A binder for this site on a bacterial DUF4258 domain-containing protein had to accommodate mixed chemistry: aliphatic side chains and acidic groups lay side by side in one loop, next to strands bearing hydrophobic and aromatic residues and helices bearing polar ones. The binder was an antibody Fv, with residues numbered sequentially along each chain. All structures and binding outcomes described here were computed, and none was measured experimentally.

Target sequence: MPYVLTAHAADAMEKRNIRREWLESVLVAPGRKSPDLVDSSLEHWLRIIPEHDNRVLRVIVNIQANPLRVVTLYFDRTVRGQL

Starting design: VH: EVQLQESGPSLVKPSQTLSLTCSVTGDSVTSRAWSWIRKFPGNKLEYMGYISNSGSTNYHPSLKSRISITRDTSKNQYYLQLNSVTTEDTATYYCARGIGSYWGQGTSVTVSS VL: DIVLTQSPATLSVTPGDSVSLSCRASQSVEAMLHWYQQKSHESPRLLIKYAFLRNSGIPSRFSGSGSGTDFTLSINSVETEDFGMYFCQQVYGGLITFGGGTKLEIK

Predicted complex (target, then binder):
């Protein structure tokens, strides 16, 4: 699945030590998808990352872009254990 | 083009229920989340809550005991009901798509005896 | 509650000046922060999504930056239509909150 990162998303990955294989696992097999509440071109894709203490990686993607554009991402502590 | 329009009373007495209607054109109340937001005197904004595309609601915790957001899909409208109002509920009330992608014009509500 | 503190409360400028408005969060909100403009007698309008994404139809003189706790809205070469109130909004977690606003006014 082809995708691109915004400069902001690339910076977020570096600053938060988010591995590319974790991002790619979310993009290939998200455990949950939900629409964004402010921008209808965006979705939130979530997946548990077992090799990072079962933390939930939330990826905000532009699904109307071709290729997919990763806008930002982070480990979401507010939903840990609830996926 | 998406348009939202608030309607309802401009004056409500303390302890009564404030009821407002948002009429939506150019989009469906079932296609997105729809919210109510108010602006107090002094320009302080407060998010009140939303109704999701599925009809579930999310409310500000401080309002949870007295707020209700509902919708009527046949009229393409959604509603705010705020019970037991006090003068501290005096504000301009806005309806909004999602949590703020489009806003209504706002309706001024005064709570006074 | 996540508190958003906007500074300055008022910023007086001449058209053509470039300005920066600050929003600081009491705890990290990642990039989950939006900016709104409200001109006199108008409804708020969405300017910037997710700290840096300009909303459709917003002039390129508006830009946003920051993540975590410190956020900036920048306006290059302020125009007369830009005067008004500016609010930040965080959407991290379940509780949505707004900053107290910055008034941009003519000097």
């Amino acid at each position: 699945m082809p995708y691109v990162l915004t400069a902001h998303a690339a910076d977020a990955m570096e600053k938060r030590n988010i591995r590319r294989e974790w991002l790619e696992s979310v993009l290939v097999a998200p455990g949950r998808k939900s629409p964004d509440l402010v921008d209808s071109s965006l979705e939130h894709w979530l997946r548990i990352i077992p090799e990072h203490d079962n933390r939930v990686l939330r990826v905000i993607v532009n699904i109307q872009a071709n290729p997919l554009r990763v806008v930002t991402l982070y480990f979401d502590r507010t939903v840990r254990g609830q996926l | 083009e998406v348009q939202l329009q608030e309607s309802g009373p401009s004056l409500v007495k303390p302890s009564q229920t404030l009821s407002l209607t948002c009429s939506v054109t150019g989009d469906s109340v079932t296609s997105r989340a729809w919210s109510w937001i108010r602006k107090f005197p002094g320009n302080k904004l407060e998010y009140m809550g939303y109704i999701s595309n599925s009809g579930s609601t999310n409310y500000h915790p401080s309002l949870k005991s007295r707020i209700s957001i509902t919708r009527d899909t046949s009229k393409n409208q959604y509603y705010l009901q705020l019970n037991s109002v006090t003068t501290e509920d005096t504000a301009t009330y806005y309806c909004a798509r999602g949590i703020g992608s489009y806003w209504g014009q706002g309706t001024s509500v005064t709570v006074s005896s | 509650d996540i508190v958003l503190t906007q500074s300055p409360a008022t910023l007086s400028v001449t058209p053509g000046d470039s300005v920066s408005l600050s929003c600081r969060a009491s705890q990290s909100v990642e990039a989950m922060l939006h900016w709104y403009q409200q001109k006199s007698h108008e409804s708020p309008r969405l300017l910037i999504k997710y700290a840096f994404l300009r909303n459709s139809g917003i002039p390129s003189r508006f830009s946003g930056s920051g993540s975590g706790t410190d956020f900036t809205l920048s306006i290059n070469s302020v125009e007369t239509e830009d005067f008004g109130m500016y609010f930040c909004q965080q959407v991290y977690g379940g509780l949505i909150t707004f900053g107290g606003g910055t008034k941009l006014e003519i000097k």

In the starting model, VH Y50, I99 and S101 lay against target loop residues L37 and V38, with VL H34, L46 and K49 also covering V38. Salt bridges joined VL K49 to target D39 and VL E30 to target R16. VL CDR-L1 and CDR-L2 spread over the target's strands, and VL Y92 met target Y74. This design served as the current lead at the outset.

The first mutant combined VH Y50->W in CDR-H2 with VH G98->F in CDR-H3 and ranked far worse. Y50 had rested on target L37, which G98 only grazed. The mutant could not be placed reliably. Added bulk may have crowded L37, although neither mutation was tested alone.

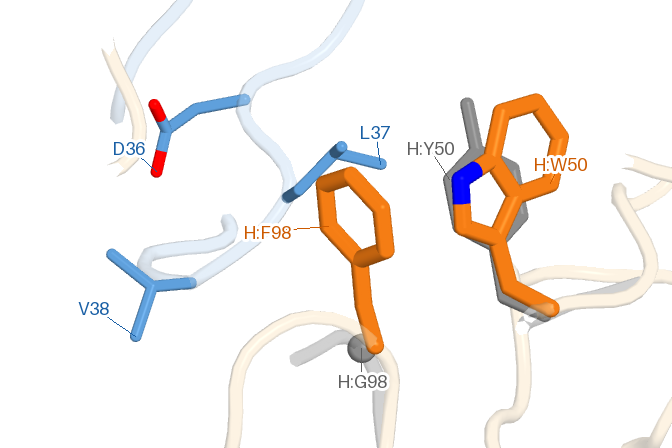
VH Y50->W and G98->F overlaid on the earlier pose near target D36, L37 and V38, with old side chains gray, new ones orange and target residues blue. Each close-up shows one of several predicted models, with close polar atoms joined by dashes; the text goes by what most predictions agree on, which may be fewer bonds.

With VH R32->N and A33->P in CDR-H1, predicted affinity fell. N32 lost the arginine's marginal contact with target S40, while P33 pressed on target L37, which alanine had only brushed. The closer contact brought no net benefit.

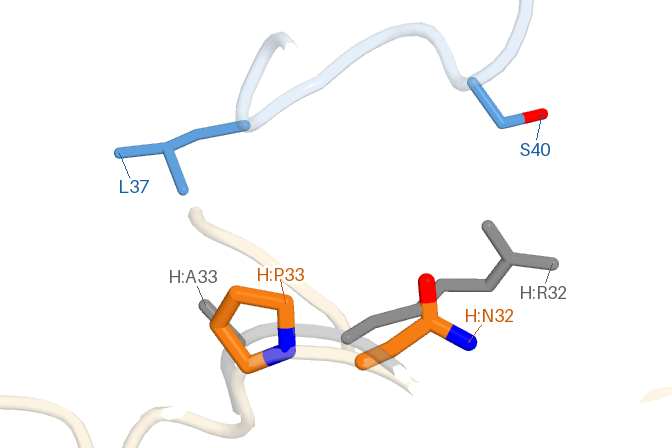
VH R32->N and A33->P with target L37 and S40.

VH A33->P alone ranked far worse than the current lead. The light touch on target L37 gave way to an uncertain binding mode. Proline restricts the backbone and removes its amide hydrogen, which may have strained CDR-H1, but the contacts did not explain why the double mutant suffered less.

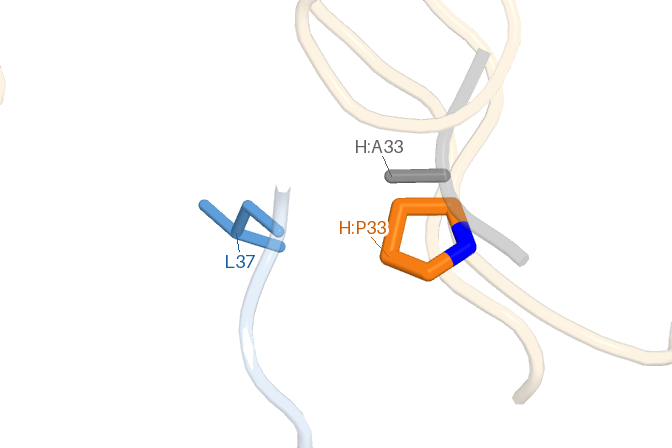
VH A33->P beside target L37.

A mutant carrying VH I99->T and S101->Y in CDR-H3 and VL Y50->L in CDR-L2 was predicted to bind much more weakly. I99 and S101 had held target L37 and V38. VL Y50 had hydrogen-bonded to target D36 and H44 while lying against D36, L42 and I60, and leucine has no hydroxyl for such bonds. No dependable pose emerged, and the loss could not be assigned to one mutation.

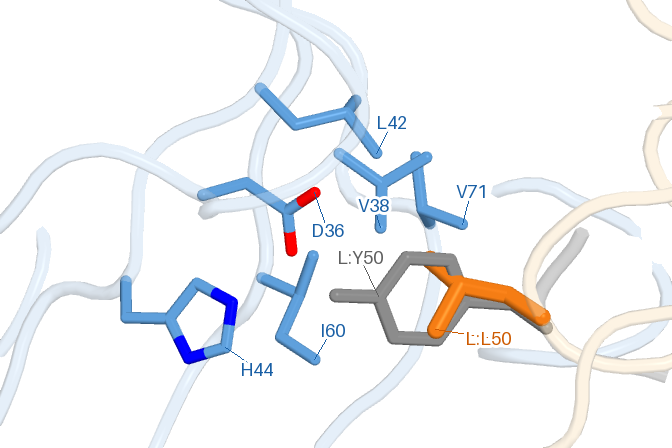
VL Y50->L among target D36, L42, H44 and I60.

Predicted affinity was lower for VH S101->G. Without a side chain, this position scarcely reached target V38, and VL L53 also lost contact with target V71. Even the small serine apparently supplied useful packing or steadied the loop.

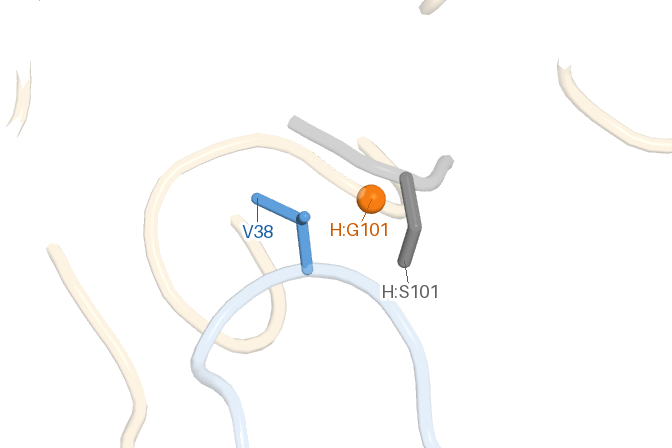
VH S101->G next to target V38.

The CDR-L2 mutation VL L53->M ranked better and became the current lead. Both side chains lay against V71 on a target strand, so the contacts did not account for the gain. The longer, unbranched methionine may have adapted more easily to that surface.

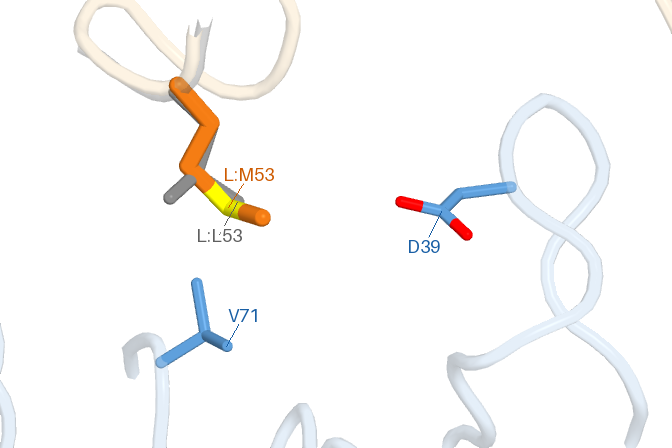
VL L53->M with target D39 and V71.

Pairing VL M32->Y in CDR-L1 with VL F52->H in CDR-L2 lowered predicted affinity sharply. M32 had leaned on target Y74, and F52 on target T6, H8 and V71. The mutant had no well-defined pose. Either a bulkier ring at 32 or a more polar one at 52 could have been responsible.

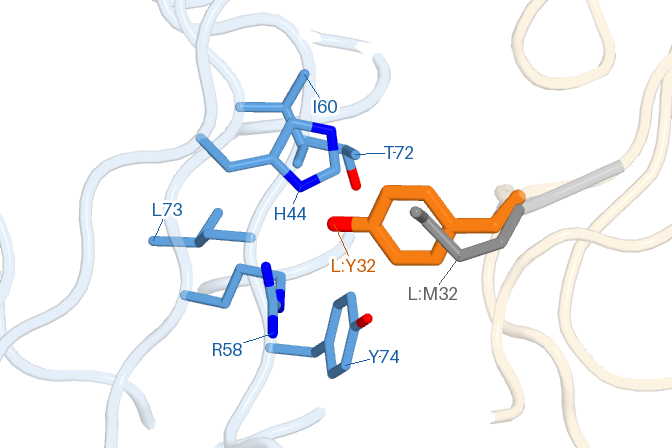
VL M32->Y overlaid on the earlier pose near target H44, I60 and Y74.

For VL M32->L with L33->V, both in CDR-L1, predicted affinity rose, and this mutant became the current lead. L32 kept the contact with target Y74, while position 33 made no lasting target contact before or after. Nearby, VL A31 moved from target T72 to H8. This suggested a resettling of the loop, for which neither mutation could be credited separately.

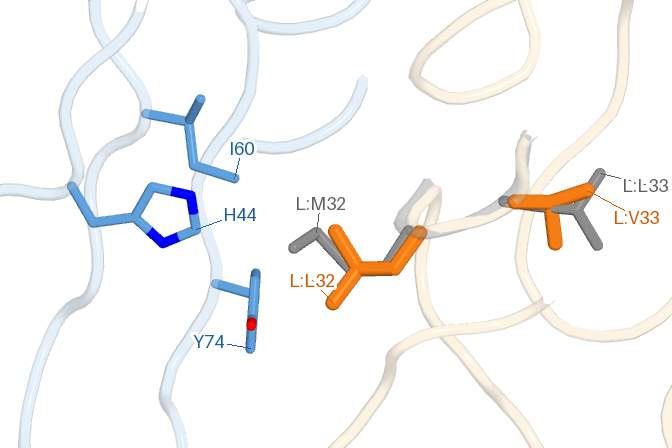
VL M32->L and L33->V near target H44, I60 and Y74.

The reversions VL V33->L and M53->L, together with VL G94->N in CDR-L3, ranked far worse. Position 53 still met target V71, and positions 33 and 94 stayed clear of the target, so the contacts offered no explanation. The result agreed with the earlier preference for M53 without isolating it.

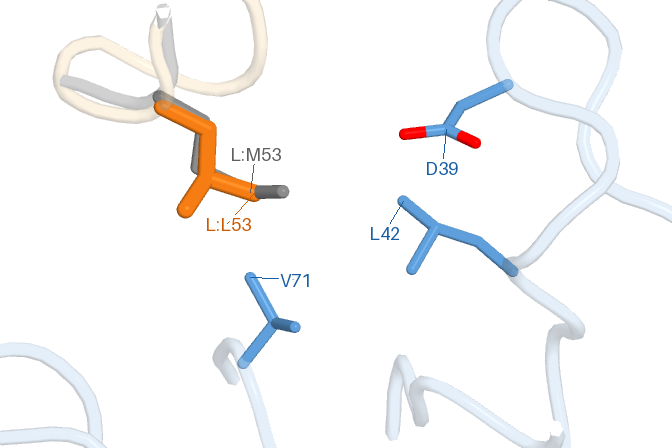
VL M53->L with target D39, L42 and V71.

Predicted affinity was much lower with VH G98->S and VL F52->P. G98 had skimmed target L37, and F52 had covered target H8 and V71. No reliable complex was obtained. Losing the aromatic ring, constraining CDR-L2 or replacing the flexible glycine could each have contributed.

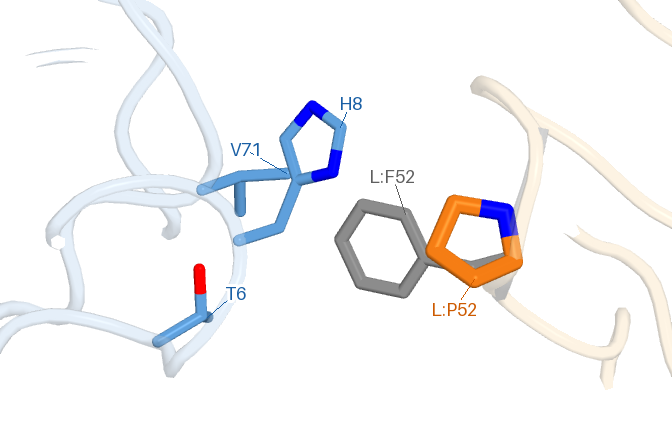
VL F52->P overlaid on the earlier pose beside target T6, H8 and V71.

VH R32->K left predicted affinity essentially unchanged and was not retained. Lysine, like arginine, only brushed target S40, consistent with a peripheral position that accepted either long, basic side chain.

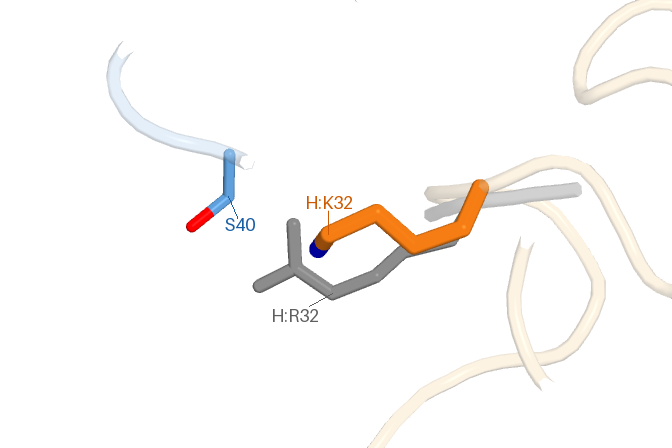
VH R32->K near target S40.

Tested alone, VH I99->T was predicted to bind more weakly. Threonine preserved both the backbone-to-backbone hydrogen bond with target L37 and the packing against it. The penalty probably came from offering a smaller, more polar side chain to a leucine.

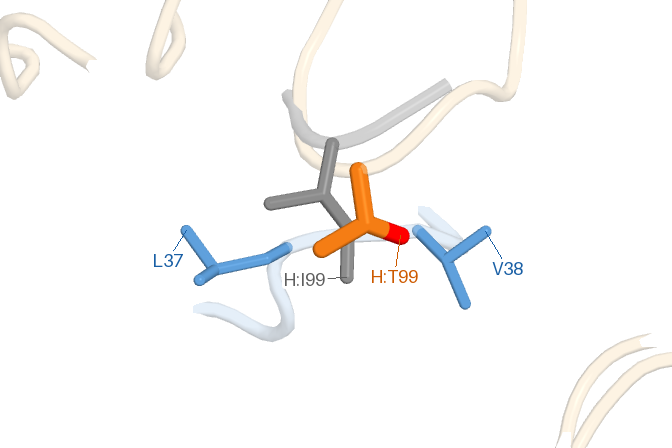
VH I99->T against target L37 and V38.

VL F52->I ranked far worse. Isoleucine still touched target H8 but no longer reached V71. Hydrophobicity alone evidently did not suffice, and the broad, flat phenyl ring may have suited this surface better, in keeping with the mutants containing histidine or proline here.

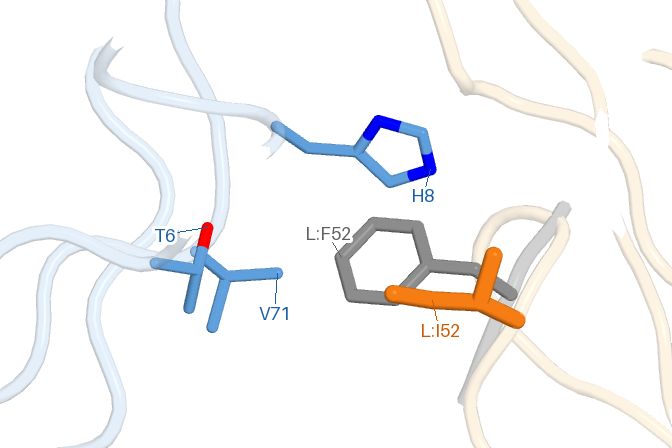
VL F52->I with target T6, H8 and V71.

Predicted affinity fell steeply with VL L32->K. Lysine kept the packing on target Y74 and added a hydrogen bond to it, but brought a positive charge close to target R58. Repulsion, and the cost of shielding that charge from water, probably outweighed the new bond.

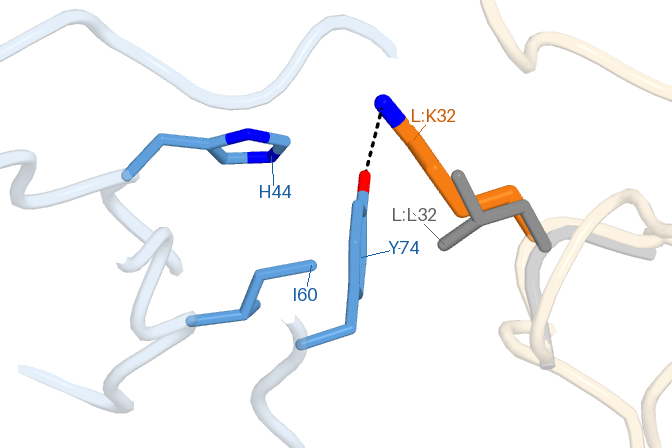
VL L32->K among target H44, I60 and Y74.

The mutant VL Y50->R was predicted to bind far more weakly. Tyrosine had combined hydrogen bonds to target D36 and H44 with packing on L42 and I60, whereas the arginine mutant had no trustworthy pose. Although arginine could in principle pair with D36, it presumably fitted the hydrophobic part of this site poorly.

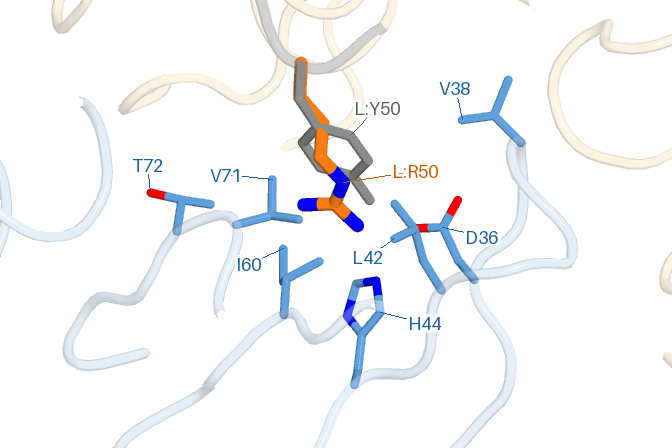
VL Y50->R overlaid on the earlier pose near target D36, L42, H44 and I60.

VL A31->T in CDR-L1 gave a much lower predicted affinity. Alanine had sat against target H8, whereas threonine only grazed T72, and VL F52 and M53 both came away from target V71. The branched side chain may have been too large, displacing the neighbouring loop.

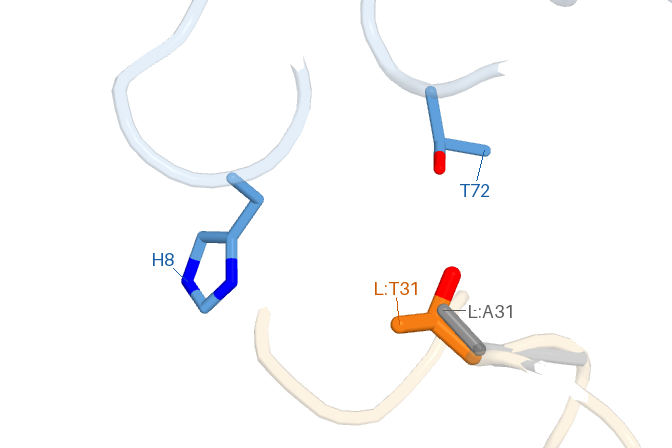
VL A31->T with target H8 and T72.

Combining VL Y92->L, G94->K and I96->Y in CDR-L3 raised predicted affinity and produced a new lead. L92 kept the tyrosine's contacts with target Y74 and T78, and position 94 remained out of contact. Y96 reached target L37, which isoleucine had not. Elsewhere, VH I99 gained packing on target V38, and VL Q27 and the backbone of VL S28 hydrogen-bonded to target R77, although VL F52 lost V71. Fuller coverage of the hydrophobic loop was a plausible cause, but the individual mutations were not separated.

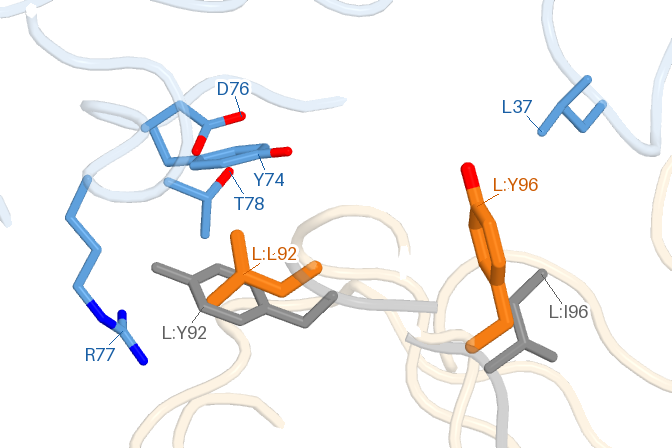
VL Y92->L and I96->Y with target L37, Y74, R77 and T78.

On this background, VH A33->P ranked worse than the current lead. Proline again made closer contact with target L37 than alanine had. Predicted affinity had fallen in every mutant containing it, suggesting a backbone cost that packing did not repay.

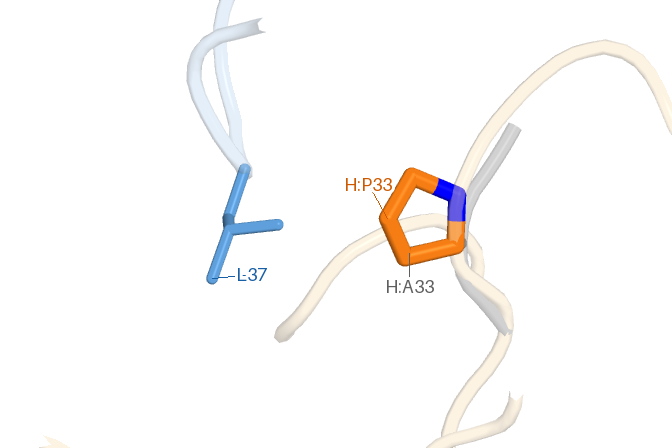
VH A33->P next to target L37.

The best design overall therefore carried VL M32->L, L33->V, L53->M, Y92->L, G94->K and I96->Y, with VH unchanged. It was predicted to bind far more tightly than the starting design, and its interface was modelled with confidence.

Final design: VH: EVQLQESGPSLVKPSQTLSLTCSVTGDSVTSRAWSWIRKFPGNKLEYMGYISNSGSTNYHPSLKSRISITRDTSKNQYYLQLNSVTTEDTATYYCARGIGSYWGQGTSVTVSS VL: DIVLTQSPATLSVTPGDSVSLSCRASQSVEALVHWYQQKSHESPRLLIKYAFMRNSGIPSRFSGSGSGTDFTLSINSVETEDFGMYFCQQVLGKLYTFGGGTKLEIK

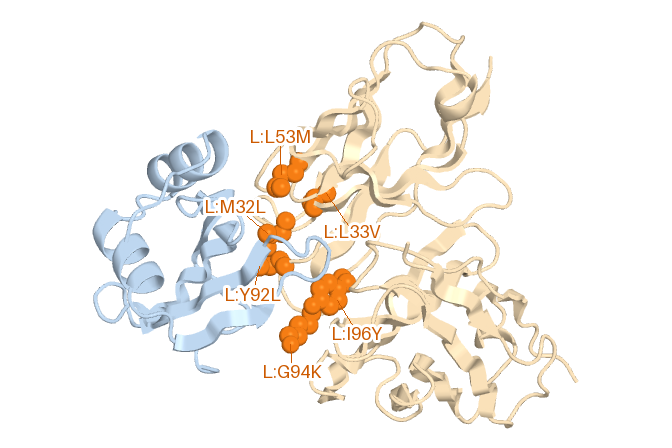
The final complex, with the target pale blue, the binder pale orange and side chains that differ from the start shown as orange spheres.

Taken together, the predictions favored close, largely hydrophobic coverage of target L37 and V38 by VH Y50, I99 and S101 and VL H34 and Y96. Against the target's strands, they favored tyrosine at VL 50 for its combined hydrogen bonding and packing, a neutral aliphatic residue at VL 32 against Y74, and methionine at VL 53 against V71. Target H8 was best served by the small VL A31 and the aromatic VL F52. The salt bridges to target R16 and D39 persisted, though their value was never tested. The predictions disfavored positive charge at VL 32 or 50, a branched side chain in place of VL A31 or F52, proline at VH 33, and trimming VH I99 or S101.